# Reading a nanobody interface, swap by swap

The starting design is a 121-residue nanobody modelled against a response regulator from Sphingomonadales. Its CDR3 runs along an acidic target loop and over a helix, its CDR2 meets a second loop, and CDR1 and the framework rest against helices.

Target sequence: MTRVFIVEDEFLIAMEMESVVRDLGHECVGTADDLETALSRASAEIDVALVDVNLADGATGPVVGARLAQEFGAEVIFVTANPAQLGDGVDGALGAVEKPVSLTILKDVLNYLMAVRRGENPSPPEQLRLFDQS

Starting design: EVQLVESGGGLVQAGGSLRLSCAASGFSFSDAQSDWYRQAPGKQRVVVASILEDGSTNYSNSVKGRFTISRDNAKNTVYLQMNSLKPEDTAVYYCAALFLDEATRRWKLYWGQGTQVTVSS

The two are predicted to dock like this:
């Protein structure tokens, strides 16, 4: 079971992502729609964070993702309609998936992360763009 | 080399004002998202104000109407004007910036060392 934190400012999208996470047998430990709320609700219990680049307070997702990875140890995946905004990546974050994100894509991403956490060497799903480690 | 240097902290009476400065080198604030954070003793670090690349600003509810974030691109400096200070504003204040690093093509988050603000009752 993976503890998933969702950072997304569109209510229906956040609800759909939460529903998909739960349908896959994972726990949604919280949601947030901006930088302040994301950091106030974050905890070390987060295994994976799904973070949109454009939030209620502007394009603050990259700061959220960097902070969640660096200070809370979360595996950060950006979920965004505009992946070009991320350049070649955000330091500390694992990768990105382009919106729209189907149930199948989310399942594949979460299963990949679970396998990596178990010490396996899985192939990443095609839709997941991994950032280079520096 | 990227550096952020905060200044302007100190001891002030409740109801008073302070202006914090964050001077940057190694990048331009016009290309960055910039934030002020604070960390009170025994508490987690929290964001209090943000200024985005396009100049738009956001504030936490605890400081709205009392604090103003601003940017001077000619001086490459971000400011936090703090008015009507309260003892609960006592904290170390940190400047942070996120920008696309030219050499690596990656977004990097940088922090200053912090400046202490103490508000006495």
């Amino acid at each position: 079971m993976t503890r998933v934190f969702i950072v997304e400012d569109e209510f229906l999208i956040a609800m759909e992502m939460e529903s998909v996470v739960r349908d896959l047998g994972h726990e949604c430990v919280g949601t947030a729609d901006d930088l302040e709320t994301a950091l106030s609700r974050a905890s070390a219990e987060i295994d994976v964070a799904l973070v949109d680049v454009n939030l209620a307070d502007g394009a603050t997702g990259p700061v959220v993702g960097a902070r969640l990875a660096q200070e809370f140890g979360a595996e950060v995946i950006f979920v965004t309609a505009n992946p070009a905004q991320l350049g070649d990546g955000v330091d500390g974050a694992l990768g990105a998936v382009e919106k729209p994100v189907s149930l199948t894509i989310l399942k594949d991403v979460l299963n990949y992360l679970m396998a990596v956490r178990r010490g396996e060497n899985p192939s990443p799903p095609e839709q997941l763009r991994l950032f280079d480690q520096s | 080399e990227v550096q952020l240097v905060e200044s302007g902290g100190g001891l002030v009476q409740a109801g008073g004002s302070l202006r914090l400065s964050c001077a940057a080198s190694g990048f331009s604030f016009s290309d960055a998202q910039s934030d002020w954070y604070r960390q009170a003793p025994g508490k987690q670090r929290v964001v209090v104000a943000s200024i985005l690349e396009d100049g738009s600003t956001n504030y936490s509810n605890s400081v709205k109407g009392r604090f103003t974030i601003s940017r001077d691109n000619a001086k490459n400096t971000v400011y936090l004007q703090m008015n009507s200070l309260k003892p609960e504003d006592t904290a170390v204040y940190y400047c942070a910036a996120l920008f696309l690093d030219e050499a690596t093509r990656r977004w990097k988050l940088y922090w200053g060392q912090g400046t202490q603000v103490t508000v006495s009752s």

Nothing here is measured in a lab: structures and effects alike are computed predictions. Numbering is sequential along each chain and follows no antibody scheme. Each candidate is made from, and compared with, the best design so far, called the template.

## CDR3 and CDR1

The binder's Thr104, in CDR3, only grazes target Asp88. Does T104I reduce the binder's hold? No, the predicted hold becomes far firmer, and this candidate becomes the template. Ile104 has no lasting target contact, and binder Arg105, Arg106 and Trp107 lose hydrogen bonds to the target backbone, so the contacts do not explain the gain.

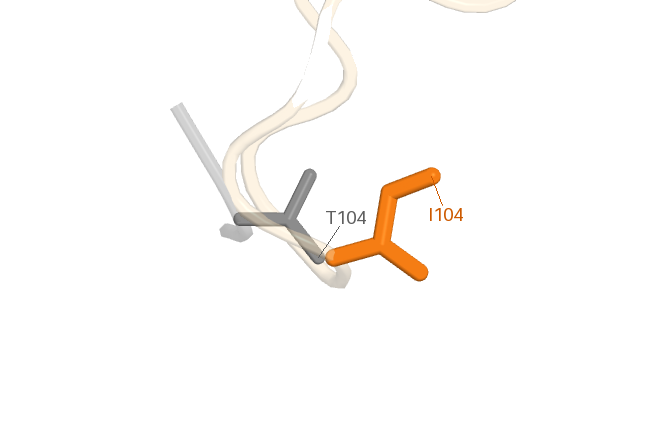
The T104I swap, with the old side chain gray and the new one orange; target residues, blue in close-ups, are too distant to appear here. Here and below, any dashes link polar atoms that lie close in one sampled model; the text counts only contacts that most of the models share.

Binder Ser34, in CDR1, has no regular partner on the target. If S34T were made, would binding suffer? Yes, predicted binding suffers greatly. Thr34 finds no partner either. Binder Asp35 gains a salt bridge to target Arg67, but binder Val47 leaves target Leu35 and Glu36, and binder Asn58 loses its hydrogen bond to target Asp57. The extra methyl group may alter how the nanobody sits.

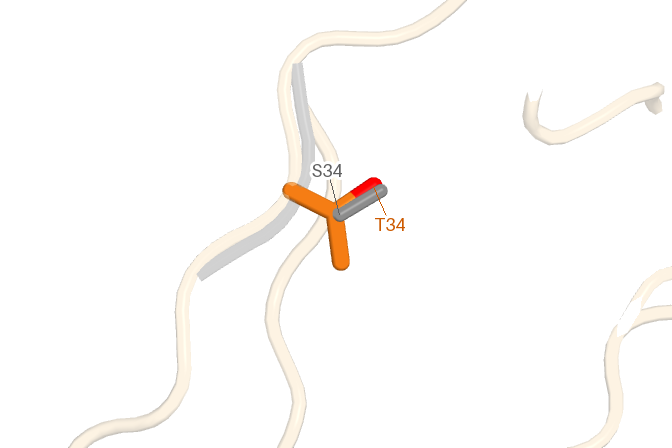
S34T, with the old binder laid onto the new pose.

Neither Glu102 nor Ile104 of the binder steadily touches the target. Would you keep E102P/I104S or drop it? Drop it, since modelled binding suffers. Ser104 brushes target Asp88, and the hydrogen bonds lost with T104I return. More hydrogen bonds need not mean a better design, and neither swap can be blamed separately.

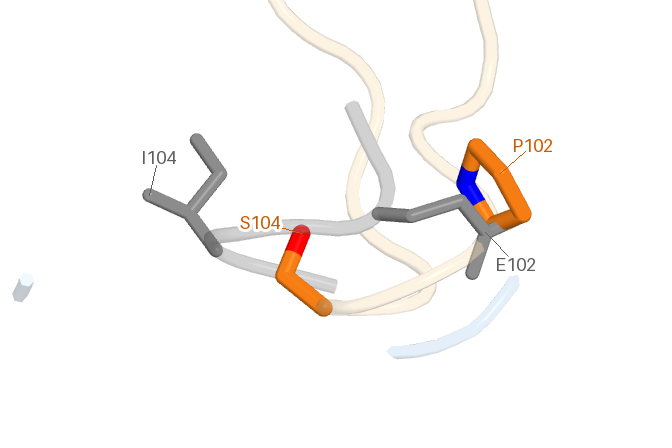
E102P/I104S, with the old binder laid onto the new pose.

## The face around CDR2

Binder Asn58 lies against target Asp57 and hydrogen-bonds to its backbone. What is the expected outcome of N58Y? Probably diminished binding. Tyr58 makes no stable contact, and the pose shifts, taking binder Val47 from target Leu35 and Glu36 to Arg67. The bulky ring apparently cannot stand in for the small amide.

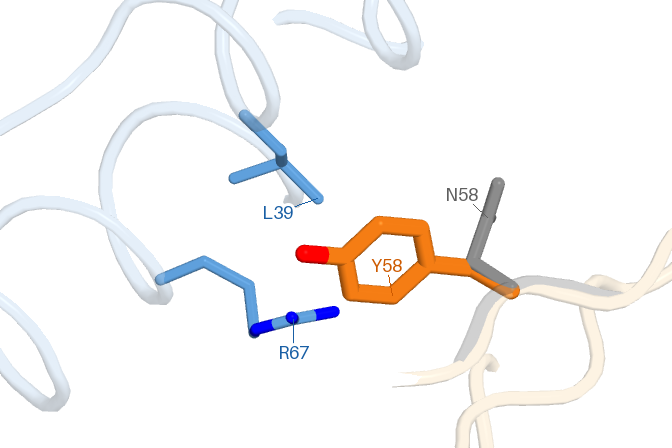
N58Y with target Leu39 and Arg67, the old binder laid onto the new pose.

Binder Asp35, in CDR1, only skims target Leu35 and Val63. Will the target be bound less tightly after D35S? Yes, far less tightly in the prediction. Ser35 loses that touch, binder Asn58 loses its hydrogen bond, and binder Leu109 comes off target Ala66. The aspartate may help position this face despite its slight direct contact.

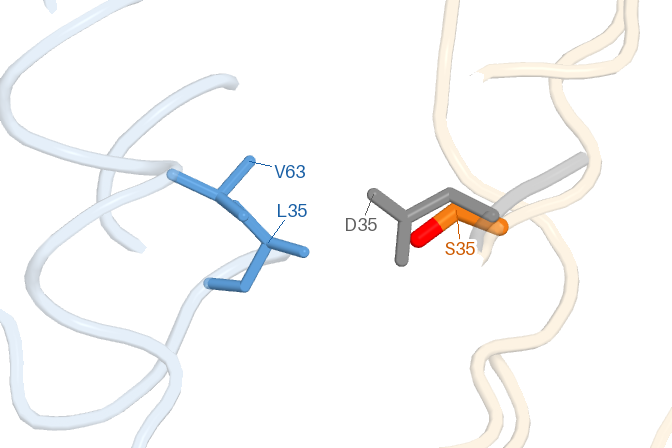
D35S beside target Leu35 and Val63.

## The acidic loop and its surroundings

Binder Arg106 forms a salt bridge with target Asp91 and a hydrogen bond to the backbone of target Asp132. Binder Asn58 holds target Asp57, binder Leu109 rests on target Ala66 and Arg67, and binder Tyr59 has no steady partner. Is N58G/Y59F/R106P/L109Q harmful or helpful to the complex? It is predicted to be very harmful. No reliable pose emerges, perhaps because several contacting side chains go at once.

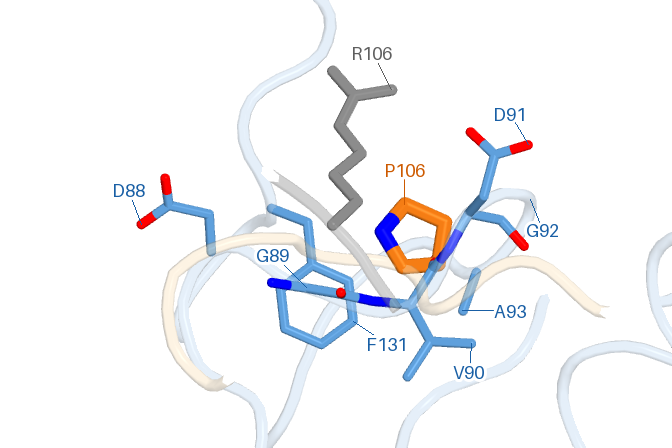
R106P near target Asp88, Gly89, Val90 and Asp91, with the variant laid onto the earlier pose.

Does R106E alone, replacing that partner of target Asp91, loosen the hold? Yes, the computed hold is greatly reduced. The binder can no longer be placed with confidence. A likely reason is that glutamate brings a negative charge close to target Asp88 and Asp91, turning attraction into repulsion.

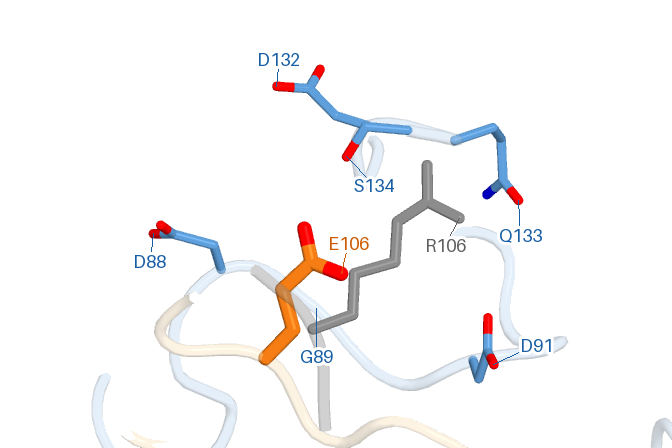
R106E near target Asp88, Asp91 and Asp132.

Binder Gln33 leans on target Val63, while binder Trp107 covers target Leu86 and Val90 and pairs its backbone with target Gly89 and Asp91. If these changed along with the partners of target Asp57 and Asp91, in Q33T/N58R/R106Q/W107N, would binding suffer? Yes, predicted binding suffers severely. There is no trustworthy pose to inspect, and the loss cannot be assigned to one swap.

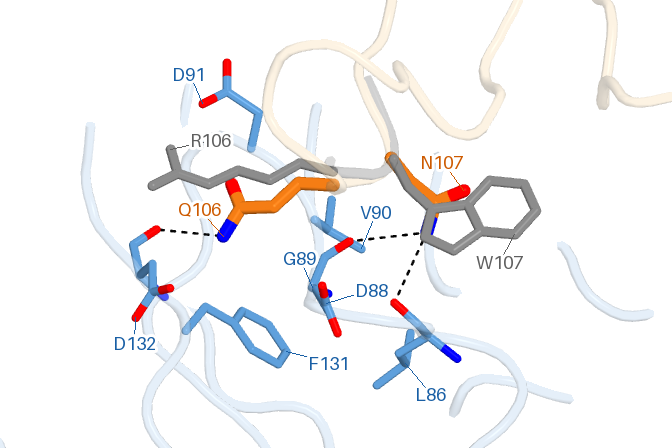
R106Q/W107N near target Leu86, Asp88, Val90 and Asp91.

Binder Arg105 lies against target Asp88 and forms a salt bridge with it. Q33L/E102R/R105N/W107L replaces it along with the binder's Gln33, Trp107 and noncontacting Glu102. Would you keep this candidate or drop it? Drop it, as expected binding falls. Leu33 meets target Thr60 and Val63, Asn105 hydrogen-bonds to target Asp88, and Leu107 keeps the tryptophan's contacts. The lost salt bridge is a doubtful explanation with so much else changed.

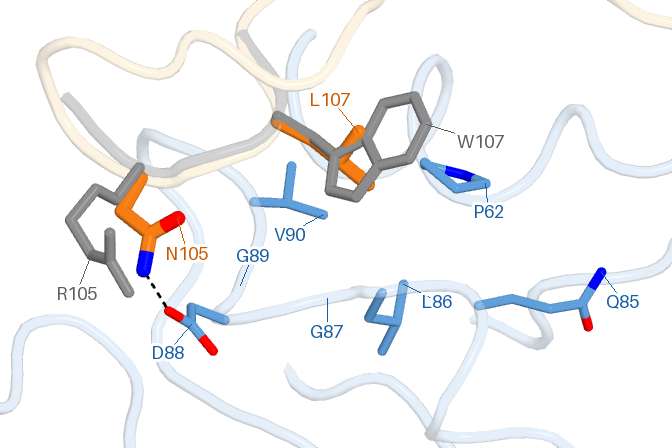
R105N/W107L with target Pro62, Leu86, Asp88 and Val90.

In CDR2, Ser50 grazes target Leu35, and Leu52 skims the target from Asp57 to Thr60. What should we expect from S50T/L52V/R106S/L109F, which also replaces partners of target Asp91, Ala66 and Arg67? Predicted binding is greatly diminished. Thr50 settles on target Leu35, but Val52 and Ser106 make only glancing contacts, and Phe109 retains only target Ala66. The binder's Val47 packing and Asn58 hydrogen bond also vanish, so the damage may be spread across the interface.

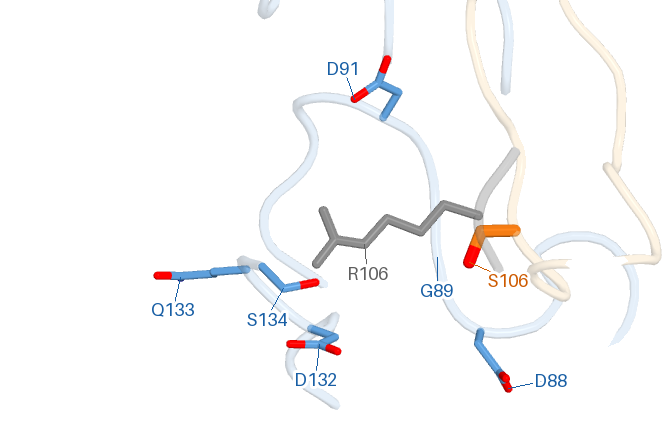
R106S near target Asp88, Gly89, Asp91 and Asp132.

Return to binder Trp107, lying over target Leu86 and Val90. Will the target be bound less tightly after W107N alone? No, more tightly in the model, and this candidate becomes the template. Asn107 keeps the backbone pairing and the contact with target Val90, and adds hydrogen bonds to the backbone of target Leu86 and Gly89. The loop's exposed backbone seems to suit a small amide.

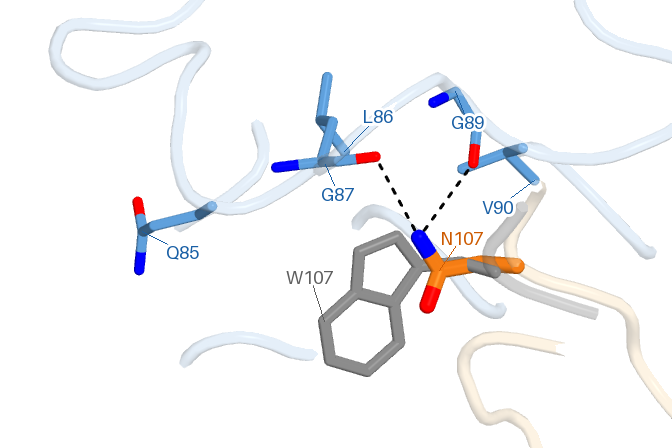
W107N beside target Leu86, Gly89 and Val90.

## The interface rim and CDR3

Binder Glu53 and Glu102 both lack steady target contacts. Is E53I/E102P harmful or helpful? Helpful, by the prediction, and both swaps join the template. Neither new residue engages the target, so contacts offer no explanation. Removing negative charges may suit this acidic target, or proline may stiffen CDR3, although E102P was also part of an earlier losing pair.

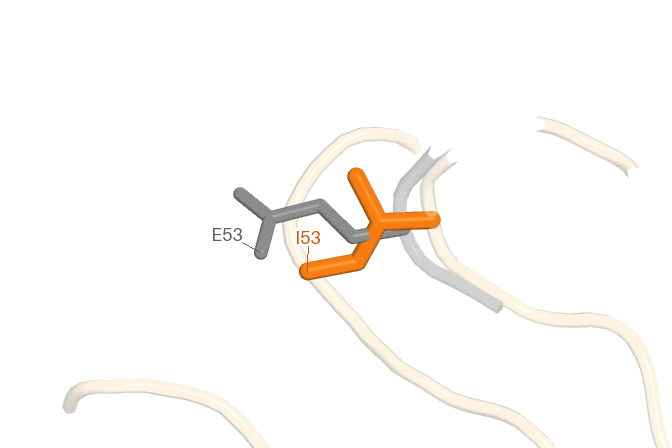
E53I, with no target residue near enough to draw.

Binder Phe29 and Ile104 have no regular partners, Arg106 still bridges to target Asp91, and binder Asn107 bonds to the loop backbone. Does F29V/I104S/R106V/N107W reduce the hold? No, the predicted hold becomes firmer, and all four swaps enter the template. Val106 nestles against target Asp88, Val90 and Asp91. Trp107 again covers target Leu86 and Val90 and hydrogen-bonds to the backbone of target Gln85. Ser104 grazes target Asp88, while Val29 stays unengaged. Packing may compensate for the lost salt bridge, though no single swap can take the credit.

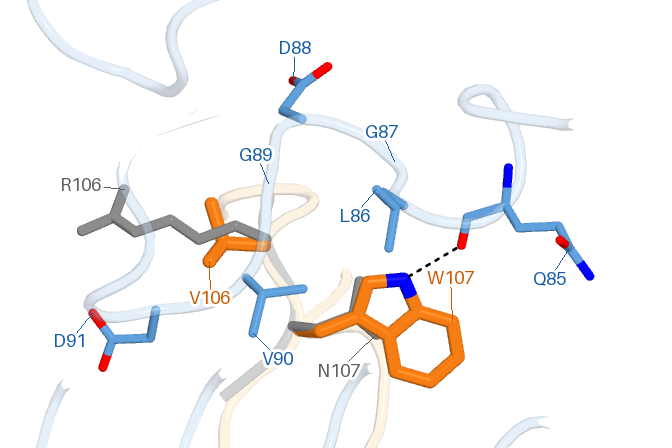
R106V/N107W along the target from Gln85 to Asp91.

Binder Arg105 now holds target Asp88 through packing, a salt bridge and a hydrogen bond between backbones. If R105H were made, would binding suffer? No, computed binding holds about steady, and the template keeps arginine. His105 preserves the packing and the backbone bond, suggesting that this salt bridge is dispensable.

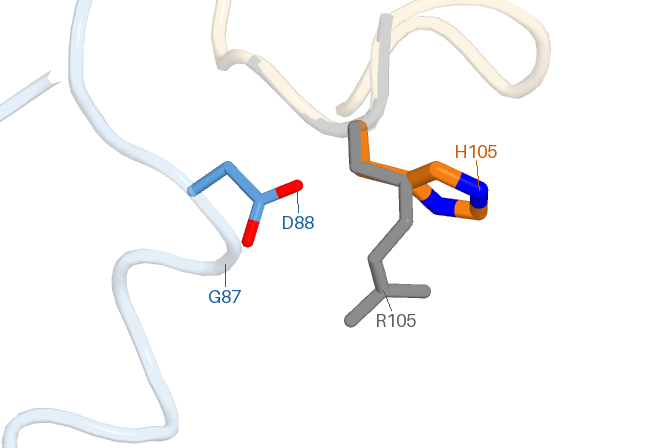
R105H beside target Gly87 and Asp88.

D35Y/R105Y replaces the same arginine together with binder Asp35, which lightly touches target Leu35 and Val63. Would you keep it or drop it? Drop it, because predicted binding suffers badly. No dependable pose results. The earlier single swaps make position 35 the likelier cause, but this pair cannot establish that.

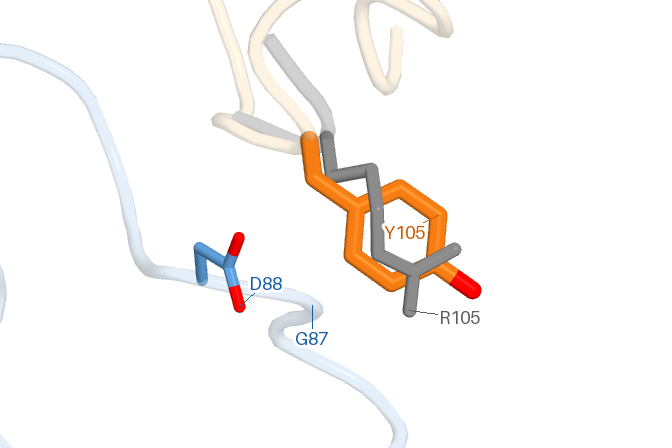
R105Y beside target Gly87 and Asp88.

## Around target Thr60 and Val63

In this template, binder Leu52 rests on target Gly58 and Thr60. What is the expected outcome of L52S? Probably much weaker binding. Ser52 makes no lasting contact and binder Asn58 loses its hydrogen bond, although binder Tyr37 gains packing against target Arg67. Leucine's nonpolar bulk probably helps seat CDR2 against this loop.

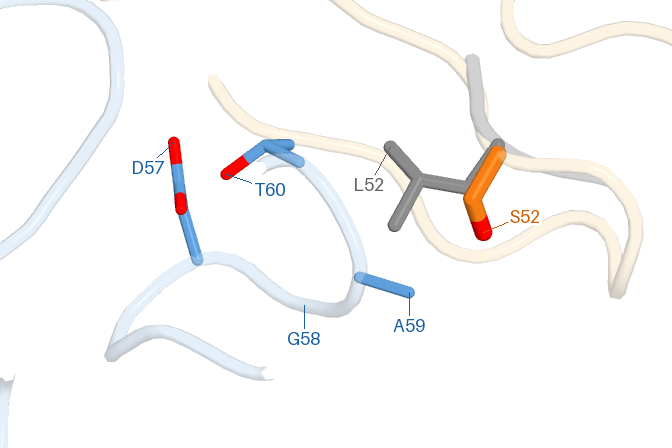
L52S beside target Asp57, Gly58, Ala59 and Thr60.

Binder Asp35 sits just within reach of the nonpolar target residues Leu35 and Val63. Will the target be bound less tightly after D35V? Yes, far less tightly by prediction, with no convincing pose. Nonpolar neighbors do not guarantee that a nonpolar swap will fit. Aspartate's charge or shape may matter in a way its sparse contacts do not reveal.

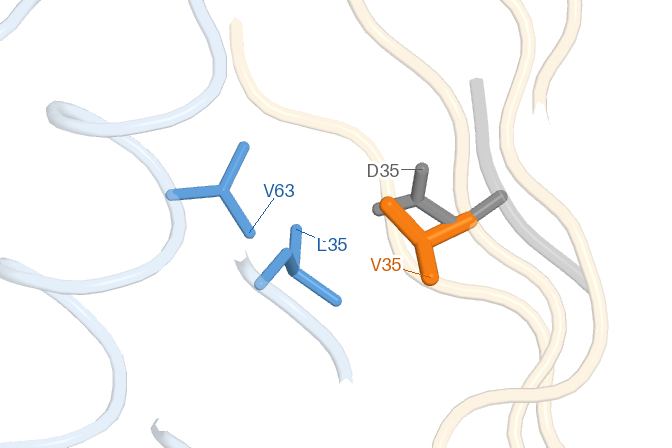
D35V beside target Leu35 and Val63.

## The whole interface

The best design is the template reached with F29V/I104S/R106V/N107W. It differs from the start by F29V/E53I/E102P/T104S/R106V, has a confidently modelled interface, and is predicted to bind far better.

Final design: EVQLVESGGGLVQAGGSLRLSCAASGFSVSDAQSDWYRQAPGKQRVVVASILIDGSTNYSNSVKGRFTISRDNAKNTVYLQMNSLKPEDTAVYYCAALFLDPASRVWKLYWGQGTQVTVSS

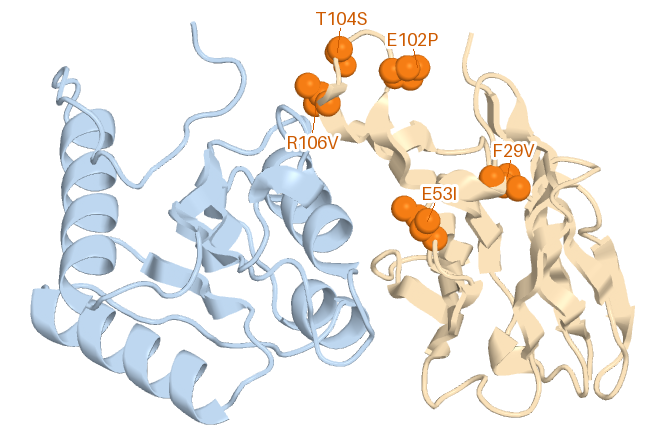
The final complex, with the target pale blue, the binder pale orange and side chains that differ from the start as orange spheres.

The predictions favor a CDR3 that pairs its backbone with target Asp88, Gly89 and Asp91. Binder position 105 accepts arginine or histidine. Position 106 works with arginine or, alongside other swaps, valine, and position 107 can use tryptophan's packing or asparagine's hydrogen bonds, depending on context.

Against the target's Asp57 to Thr60 stretch, they favor the nonpolar bulk of binder Leu52 and the small amide of binder Asn58. On the helices, the best design keeps binder Tyr37 and Val47 against the target's Leu35, Glu36 and Leu39 patch, and binder Gln33, Leu98, Leu109 and Trp111 along target Pro62 to Arg67, though none of these is tested alone.

The predictions argue against a negative charge at binder position 106, serine at 52, tyrosine at 58, threonine at 34, and every tried replacement of Asp35. Even residues that hardly touch this target can matter greatly to the modelled binding.